Side-chain recognition between a minibinder and a Halomonas Hpt domain

The target was an Hpt domain-containing protein from Halomonas alkaliantarctica, possibly represented by just one of its domains. The site was a largely helical surface where leucine, methionine and phenylalanine side chains lay alongside glutamates and arginines.

Target sequence: MNTPTLSAFTMTELLDTSTLAAMRETLGEEMCRELIERFLERLNARHRRMSQSLARKDRCDLAEAAHAMKGAASTMGCIGLAGIATVLERQAHSASLETLYSHIEELTLLSEQTQRMLVQQGYICSLHA

Starting minibinder, 69 residues: STRREVRRLFERGADRYGRFFDPDDRELVRRVLELLSDPDADPRSIVRLARRFKSPRLAFLRAIVVALA

Structure prediction before any mutation:
């Protein structure tokens, strides 16, 4: 992972633009924005759950939260987030705690980059969620 | 609440595309709306039912449920 700059990832690494464009066309701007904003609120809650689960060494709960995040992110076209969630789910029971913490740090970065890209592409107005 | 917002978005989407539903899709939409209106319904059951939408045209209804429920 490139560490010094915020925008190390390309749009196609973070977003399935066909999925998002289809949603915006189908739902209209306002409804699409509401859907994405609610998704981001739940993403933040799942991120906290995963961090808390890891702190408790609760690998089962970590895997469950990662599974939920993978499903939601894939559906919303957030493919970078879906990818790291897949890794977390797959490795929750086998990887070292150090490795899992490293994955959570990557999740944080991908979440920030994904939200910035959603702003840049006009799907949401602000990052201050 | 999250359930109320999910129901509202789902209803608006279903209304917008209702003229394109075949009978099987219409029945699935009805069942999902029933569960979204039931405060005791298990969110996982709602998601499982929504995943049965197979038509690409209805993918956004699945997204509303799966992403938010």
């Amino acid at each position: 992972m490139n560490t010094p700059t915020l925008s190390a990832f390309t749009m196609t690494e973070l977003l399935d633009t066909s999925t998002l464009a289809a949603m915006r066309e189908t739902l209209g701007e306002e409804m699409c924005r509401e859907l994405i904003e609610r998704f981001l609120e739940r993403l933040n809650a799942r991120h906290r759950r995963m961090s808390q689960s890891l702190a408790r060494k609760d690998r089962c709960d970590l895997a469950e939260a990662a599974h939920a995040m993978k499903g939601a992110a894939s559906t919303m076209g957030c493919i970078g987030l879906a990818g790291i969630a897949t890794v977390l789910e797959r490795q929750a029971h086998s990887a070292s705690l150090e490795t899992l913490y490293s994955h959570i740090e990557e999740l944080t970065l991908l979440s920030e980059q994904t939200q910035r890209m959603l702003v840049q592409q006009g799907y949401i107005c602000s990052l201050h969620a | 609440s999250t359930r109320r917002e999910v129901r509202r978005l789902f209803e608006r989407g279903a209304d917008r595309y209702g003229r394109f539903f075949d009978p099987d899709d219409r029945e699935l939409v009805r069942r999902v709306l029933e569960l979204l209106s039931d405060p005791d319904a298990d969110p996982r059951s709602i998601v499982r039912l929504a995943r049965r939408f197979k038509s690409p045209r209805l993918a956004f209804l699945r997204a509303i449920v799966v992403a938010l429920a």

At the outset, binder helix 4 laid Phe60 against target Thr26 and Leu27, Ile64 against target Leu35, and Ala67 against target Met76, while binder Leu68 met target Leu35, Arg38 and Phe39. From binder helix 1, Arg8 and Arg12 formed salt bridges with target Glu34.

Each step applied edits to the best binder so far, called the incumbent. All structures and binding changes were computed predictions, not experimental observations.

1. R12Q, R16K, F60Y and V66F were together predicted to be damaging. Binder Arg12 had paired with target Glu34, and binder Arg16 had hydrogen-bonded to the backbone of target Leu27. The variant could not be placed reliably. Loss of the salt bridge was one plausible cause, as was added bulk near target Thr26, Leu27 and Thr75.

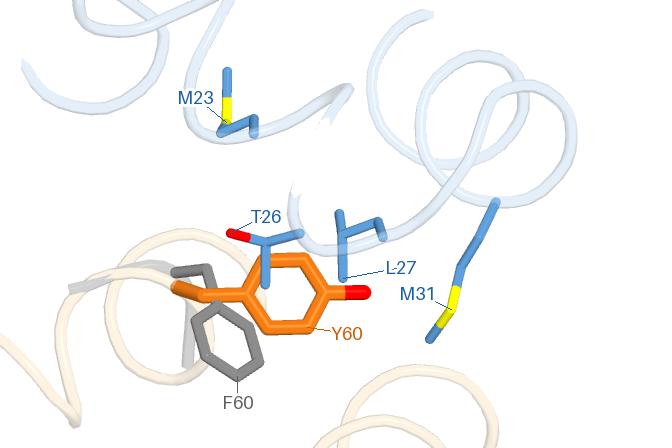
F60Y, overlaid on the earlier pose near target Met23, Thr26, Leu27 and Met31, with the old side chain gray, the new one orange and target residues blue. Dashes in these pictures mark polar contacts in a single prediction; some don't hold up in repeat predictions, and the text doesn't count them.

2. With G13A, E27R, L49A and A67V, predicted affinity increased, and all four edits were kept. Binder Val67 reached target Phe39 and Thr75 as well as Met76, and this fuller nonpolar packing may have outweighed contacts lost by binder Val66 and Leu68. Binder Ala13 only grazed the target, and positions 27 and 49 made no lasting contact, although no edit was tested alone.

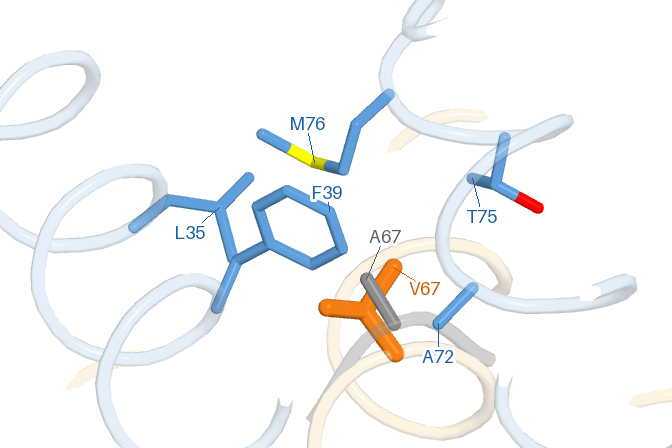
A67V beside target Leu35, Phe39, Ala72, Thr75 and Met76.

3. A63S and A69Q were predicted to be tolerated, with no clear change, so the incumbent stayed. Binder residue 63 brushed target Thr75 before and after, while binder Gln69 only skimmed target Arg42 and Arg46. Both positions seemed peripheral enough to accept polar groups without profiting from them.

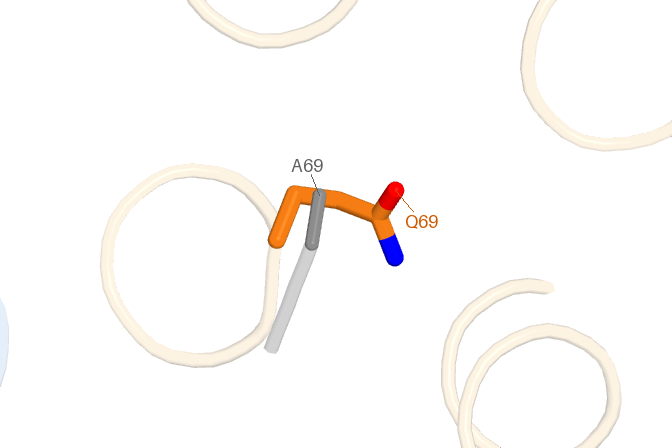
A69Q, with no target residue near enough to be drawn.

4. A13W and L68Y made the design far less likely to bind, by the model, and left its position uncertain. Binder Ala13 had sat close to target Leu27 and Met31, and binder Leu68 had rested on target Leu35 and Arg38. A large aromatic ring at either place may have held the helices apart.

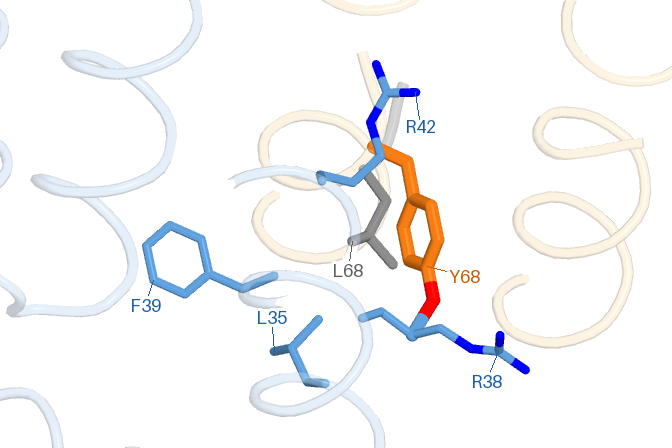
L68Y beside target Leu35, Arg38, Phe39 and Arg42.

5. G18E and F60I were predicted to be strongly advantageous and entered the incumbent. Binder Phe60 had spread across target Ala22, Met23, Thr26 and Leu27, whereas Ile60 engaged only Thr26 and Leu27. Since binder position 18 had no persistent partner, the likelier explanation was that a compact branched side chain fitted this patch better than a ring, despite touching less of it.

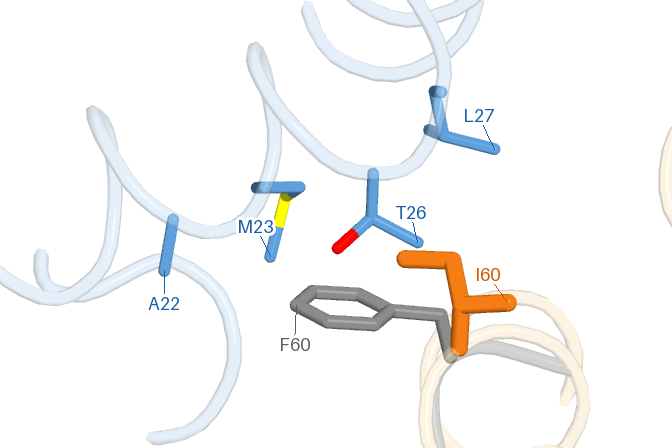
F60I beside target Ala22, Met23, Thr26 and Leu27.

6. After L9N, A13V, R16D and L68F, predicted affinity decreased sharply. No dependable complex emerged, and several causes were possible. Binder Leu9 had covered target Met31 and Leu35, a setting poorly suited to polar asparagine. Binder Asp16 lacked the donor that arginine had offered to the target backbone, and position 68 again received a ring.

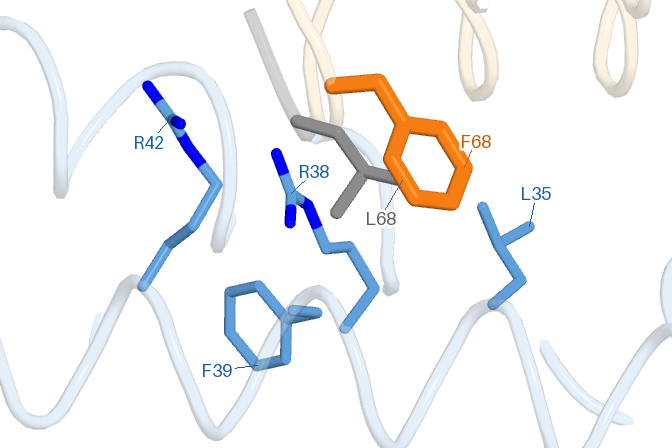
L68F beside target Leu35, Arg38, Phe39 and Arg42.

7. R44L and V67L were predicted to be severely damaging, with no trustworthy binding geometry. Binder Val67 had nestled among target Leu35, Phe39, Ala72, Thr75 and Met76, while binder Arg44 had scarcely reached target Glu64. Suspicion therefore fell on position 67, where leucine, branching one carbon farther from the backbone, may have had the wrong shape.

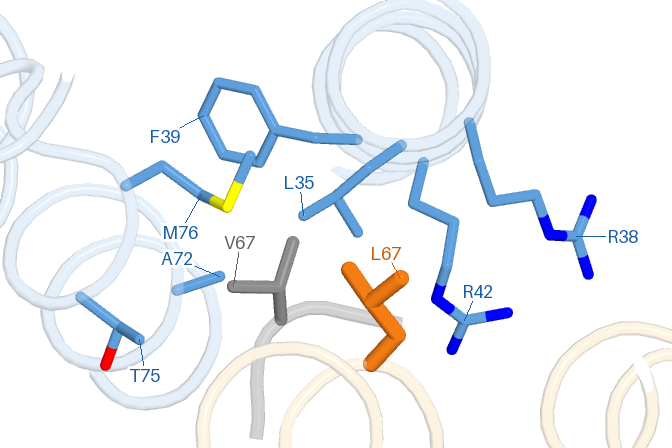
V67L among target residues including Leu35, Phe39, Ala72, Thr75 and Met76.

8. Y17L, F20E, R57P and L68E lowered predicted affinity. Binder Glu68 gained a salt bridge to target Arg38 but gave up the packing on target Leu35 and the hydrogen bond to target Arg42. Binder Leu17 still touched target Thr26 but lacked tyrosine's hydrogen bond to its backbone. The new charge pair apparently could not repay these losses, and proline may also have disturbed binder helix 4.

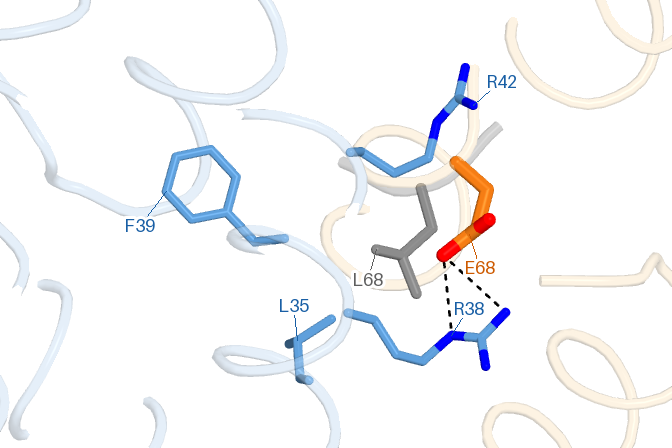
L68E beside target Leu35, Arg38, Phe39 and Arg42.

9. R44W and V67I gave a design more likely to bind, by the model, and it became the incumbent. Binder Ile67 retained target Leu35, Phe39, Thr75 and Met76, and exchanged target Ala72 for Met23. Binder Trp44 found no stable partner, so the gain probably came from isoleucine, which extends valine while preserving the branch next to the backbone.

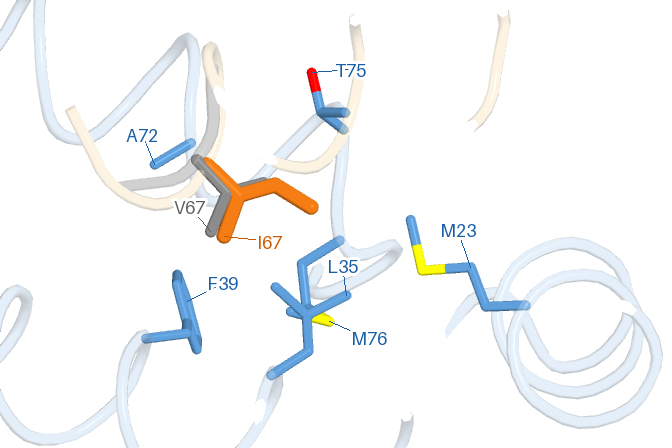
V67I among target Met23, Leu35, Phe39, Ala72, Thr75 and Met76.

10. E5L, R12D, A63S and L68F brought a large decrease in predicted affinity, and the binder could not be positioned with confidence. Binder Glu5 had formed a salt bridge with target Arg38, and binder Arg12 with target Glu30 and Glu34. The edits removed the first charge and reversed the second, presumably inviting repulsion. The ring at binder position 68 may have added crowding.

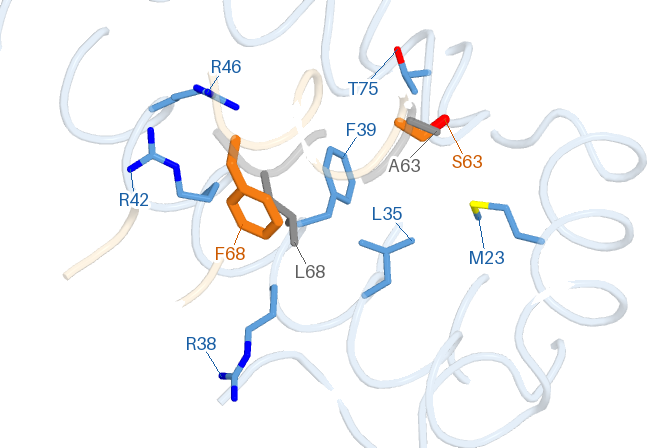
L68F and A63S with target residues including Met23, Leu35, Arg38, Phe39 and Thr75.

11. I64M and L68E were predicted to be highly damaging. Binder Met64 reached target Leu27 as well as Leu35, but binder Glu68 traded its packing on target Leu35, Arg38 and Phe39 for a salt bridge with that arginine. Binder Leu9 and Ile67 also lost packing. As in step 8, an ion pair seemed a poor substitute for leucine's nonpolar surface.

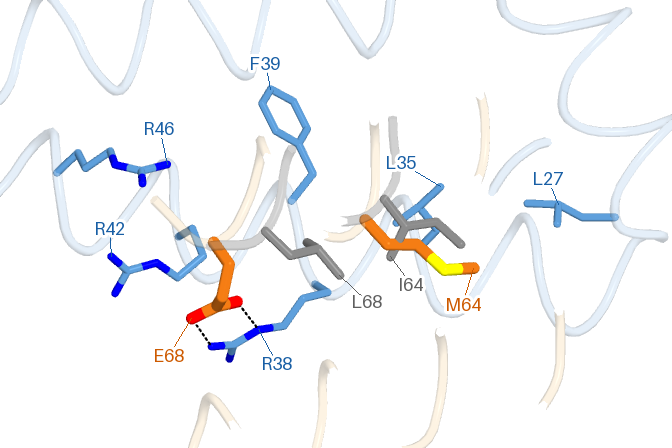
L68E and I64M with target Leu27, Leu35, Arg38, Phe39, Arg42 and Arg46.

12. With L9R and V32I, binding became much less likely, by the model, and no reliable arrangement was found. Binder Leu9 had lain against target Met31, Glu34 and Leu35, whereas binder Val32 had no regular contact. Although arginine might have paired with the glutamate, placing its charge between two nonpolar residues probably cost more.

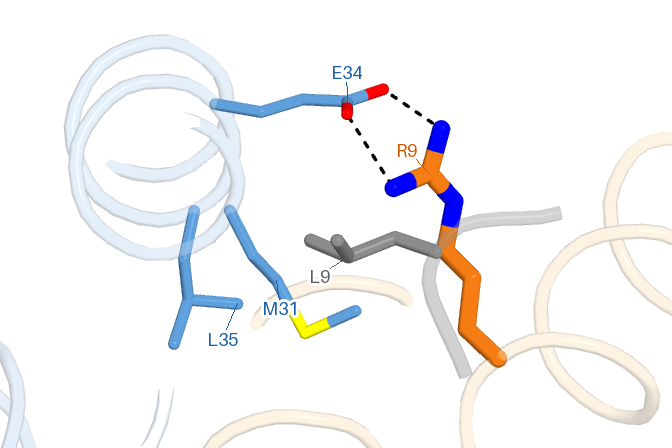
L9R beside target Met31, Glu34 and Leu35.

13. R16Y, Y17M, L68A and A69E caused predicted affinity to fall steeply, leaving the complex ill defined. Binder Arg16 and Tyr17 had hydrogen-bonded to the target backbone at Leu27 and Thr26, respectively. Both bonds were put at risk, and alanine at binder position 68 was probably too short to cover target Leu35 and Phe39. These effects could not be separated.

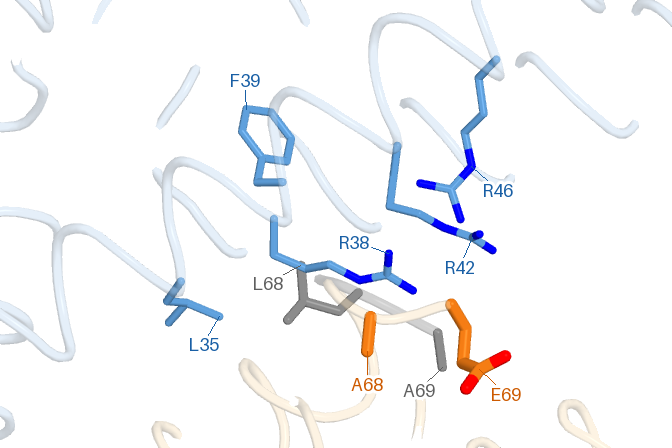
L68A and A69E with target Leu35, Arg38, Phe39, Arg42 and Arg46.

14. S1N, R12A, A13P and R16E were predicted to be very damaging, and yielded no credible placement. Removing binder Arg12 eliminated the partner of target Glu30 and Glu34, while binder Glu16 replaced a hydrogen-bond donor with a negative charge near that acidic patch. Proline within binder helix 1 may have compounded the harm.

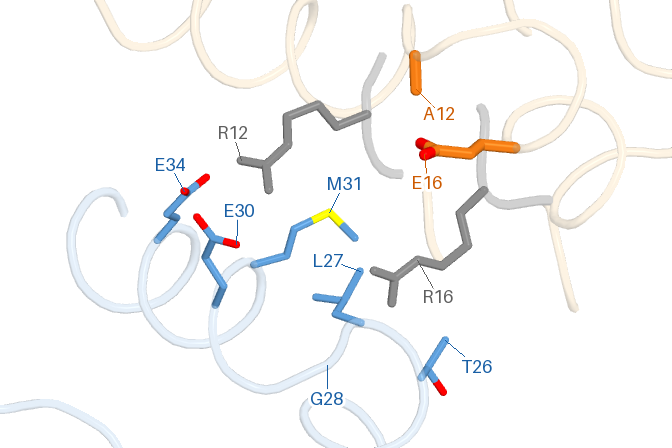
R16E and R12A, overlaid on the earlier pose near target Thr26, Leu27, Gly28, Glu30, Met31 and Glu34.

15. R57D and I60F greatly decreased predicted affinity. Binder residue 60 still lay on target Thr26 and Leu27, and binder residue 57 had no steady partner in either form, so the contacts did not explain the result. It nevertheless mirrored step 5, supporting a preference for isoleucine at position 60.

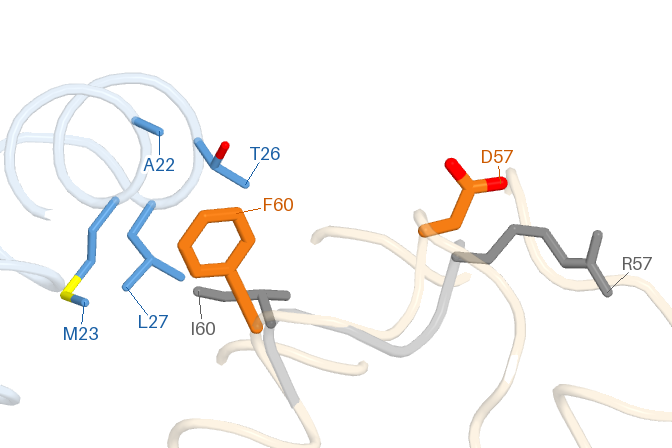
I60F and R57D, shown with target Ala22, Met23, Thr26 and Leu27.

16. Pairing I60F with I64M left the design far less likely to bind, by the model. Binder residue 64 shifted from target Leu35 to Leu27, and binder Leu68 lost touch with target Phe39. Binder Phe60 kept the same partners as isoleucine. The ring and the flexible methionine may together have unsettled the seating of helix 4.

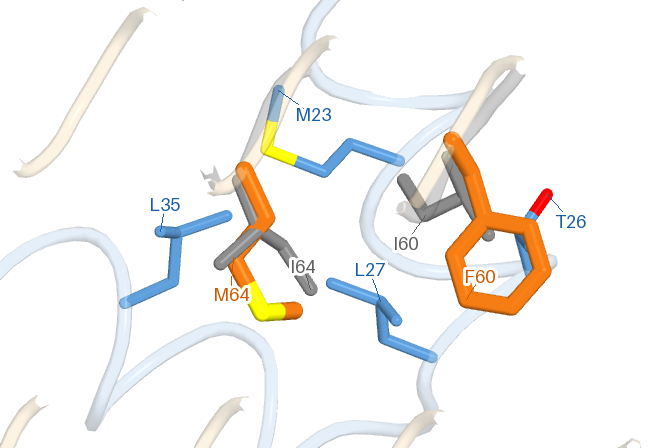
I60F and I64M with target Met23, Thr26, Leu27 and Leu35.

17. D22S, I60F, I67V and L68E were predicted to be strongly damaging. Binder Val67 no longer reached target Met23 or Thr75, and binder Glu68 again paired with target Arg38 while abandoning target Leu35 and Phe39. Binder helix 1 lost some packing too, suggesting a general loosening of the nonpolar interface.

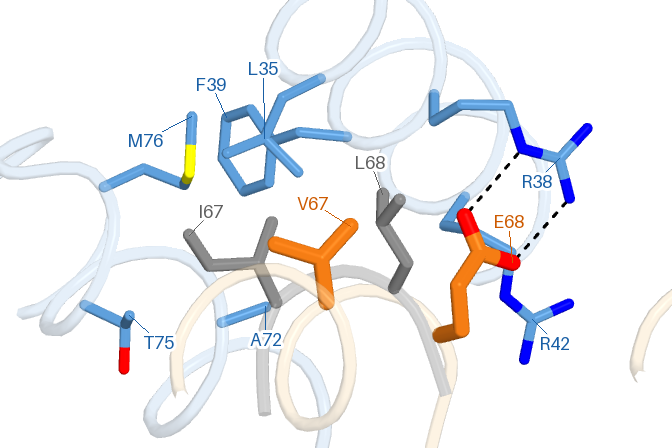
I67V and L68E among target residues including Leu35, Arg38, Phe39, Thr75 and Met76.

18. With only I60F and I67V, predicted affinity still decreased greatly. Binder residue 67 lost target Met23 and Leu35, binder Leu68 lost target Phe39, and binder Ala69 lost its backbone hydrogen bond to target Arg42. The glutamate of step 17 was thus unnecessary for a large predicted loss, since undoing two isoleucines sufficed.

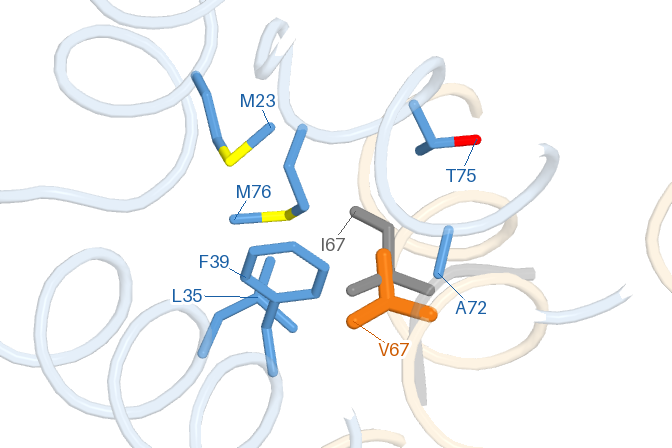
I67V among target Met23, Leu35, Phe39, Ala72, Thr75 and Met76.

19. S1Y, L9Y, I60R and I67V made binding far less likely, by the model, with no settled orientation. Binder Val67 had allowed a defined complex before. The more probable disruptions were therefore the bulk of binder Tyr9 against target Met31 and Leu35, or the charge of binder Arg60 against target Thr26 and Leu27.

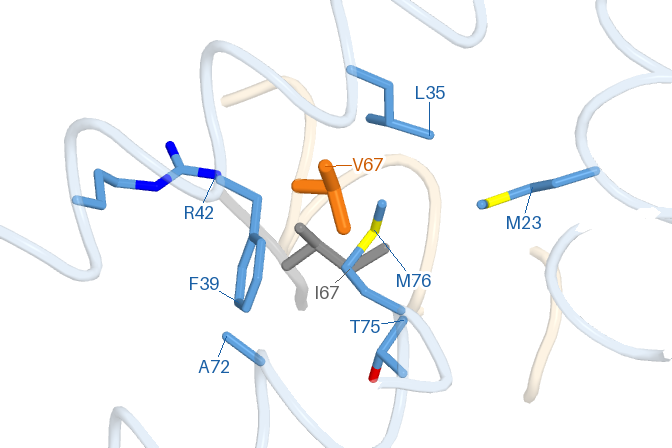
I67V with target residues including Met23, Leu35, Phe39, Arg42 and Met76.

The best design was the incumbent from step 9, whose predicted affinity far exceeded that of the start and whose interface was modelled with confidence. It carried G13A, G18E, E27R, R44W, L49A, F60I and, by way of valine, A67I.

Final sequence: STRREVRRLFERAADRYERFFDPDDRRLVRRVLELLSDPDADPWSIVRAARRFKSPRLAILRAIVVILA

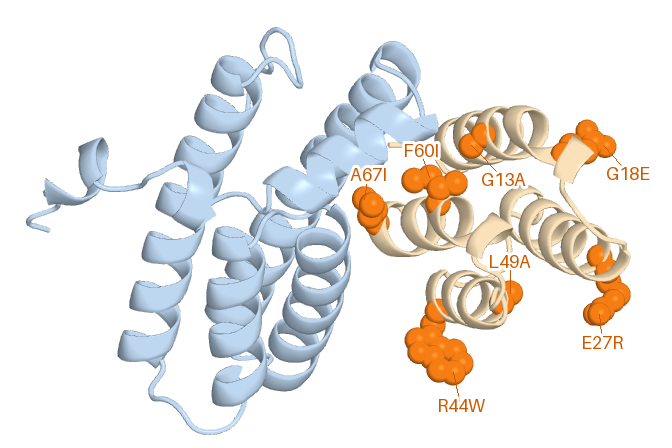
The final complex, with the target pale blue, the binder pale orange and side chains that differ from the start as orange spheres.

The predictions favored branched aliphatic side chains along binder helix 4: Ile60 on target Thr26 and Leu27, Ile64 on target Leu35, Ile67 among target Met23, Leu35, Phe39, Thr75 and Met76, and Leu68 on target Leu35, Arg38 and Phe39. On binder helix 1, they favored retaining nonpolar Leu9, a small residue at 13, Glu5 opposite target Arg38, Arg12 opposite target Glu30 and Glu34, and Arg16 and Tyr17 as donors to the target backbone.

They disfavored binders with phenylalanine at 60, methionine at 64, leucine at 67, an aromatic, acidic or very small residue at 68, a polar or bulky one at 9, or an acid at 12 or 16. Because edits always came in groups, these preferences remained inferences, with the most repeated support at positions 60, 67 and 68. Overall, the predictions rewarded a closely fitted nonpolar patch bordered by complementary charges.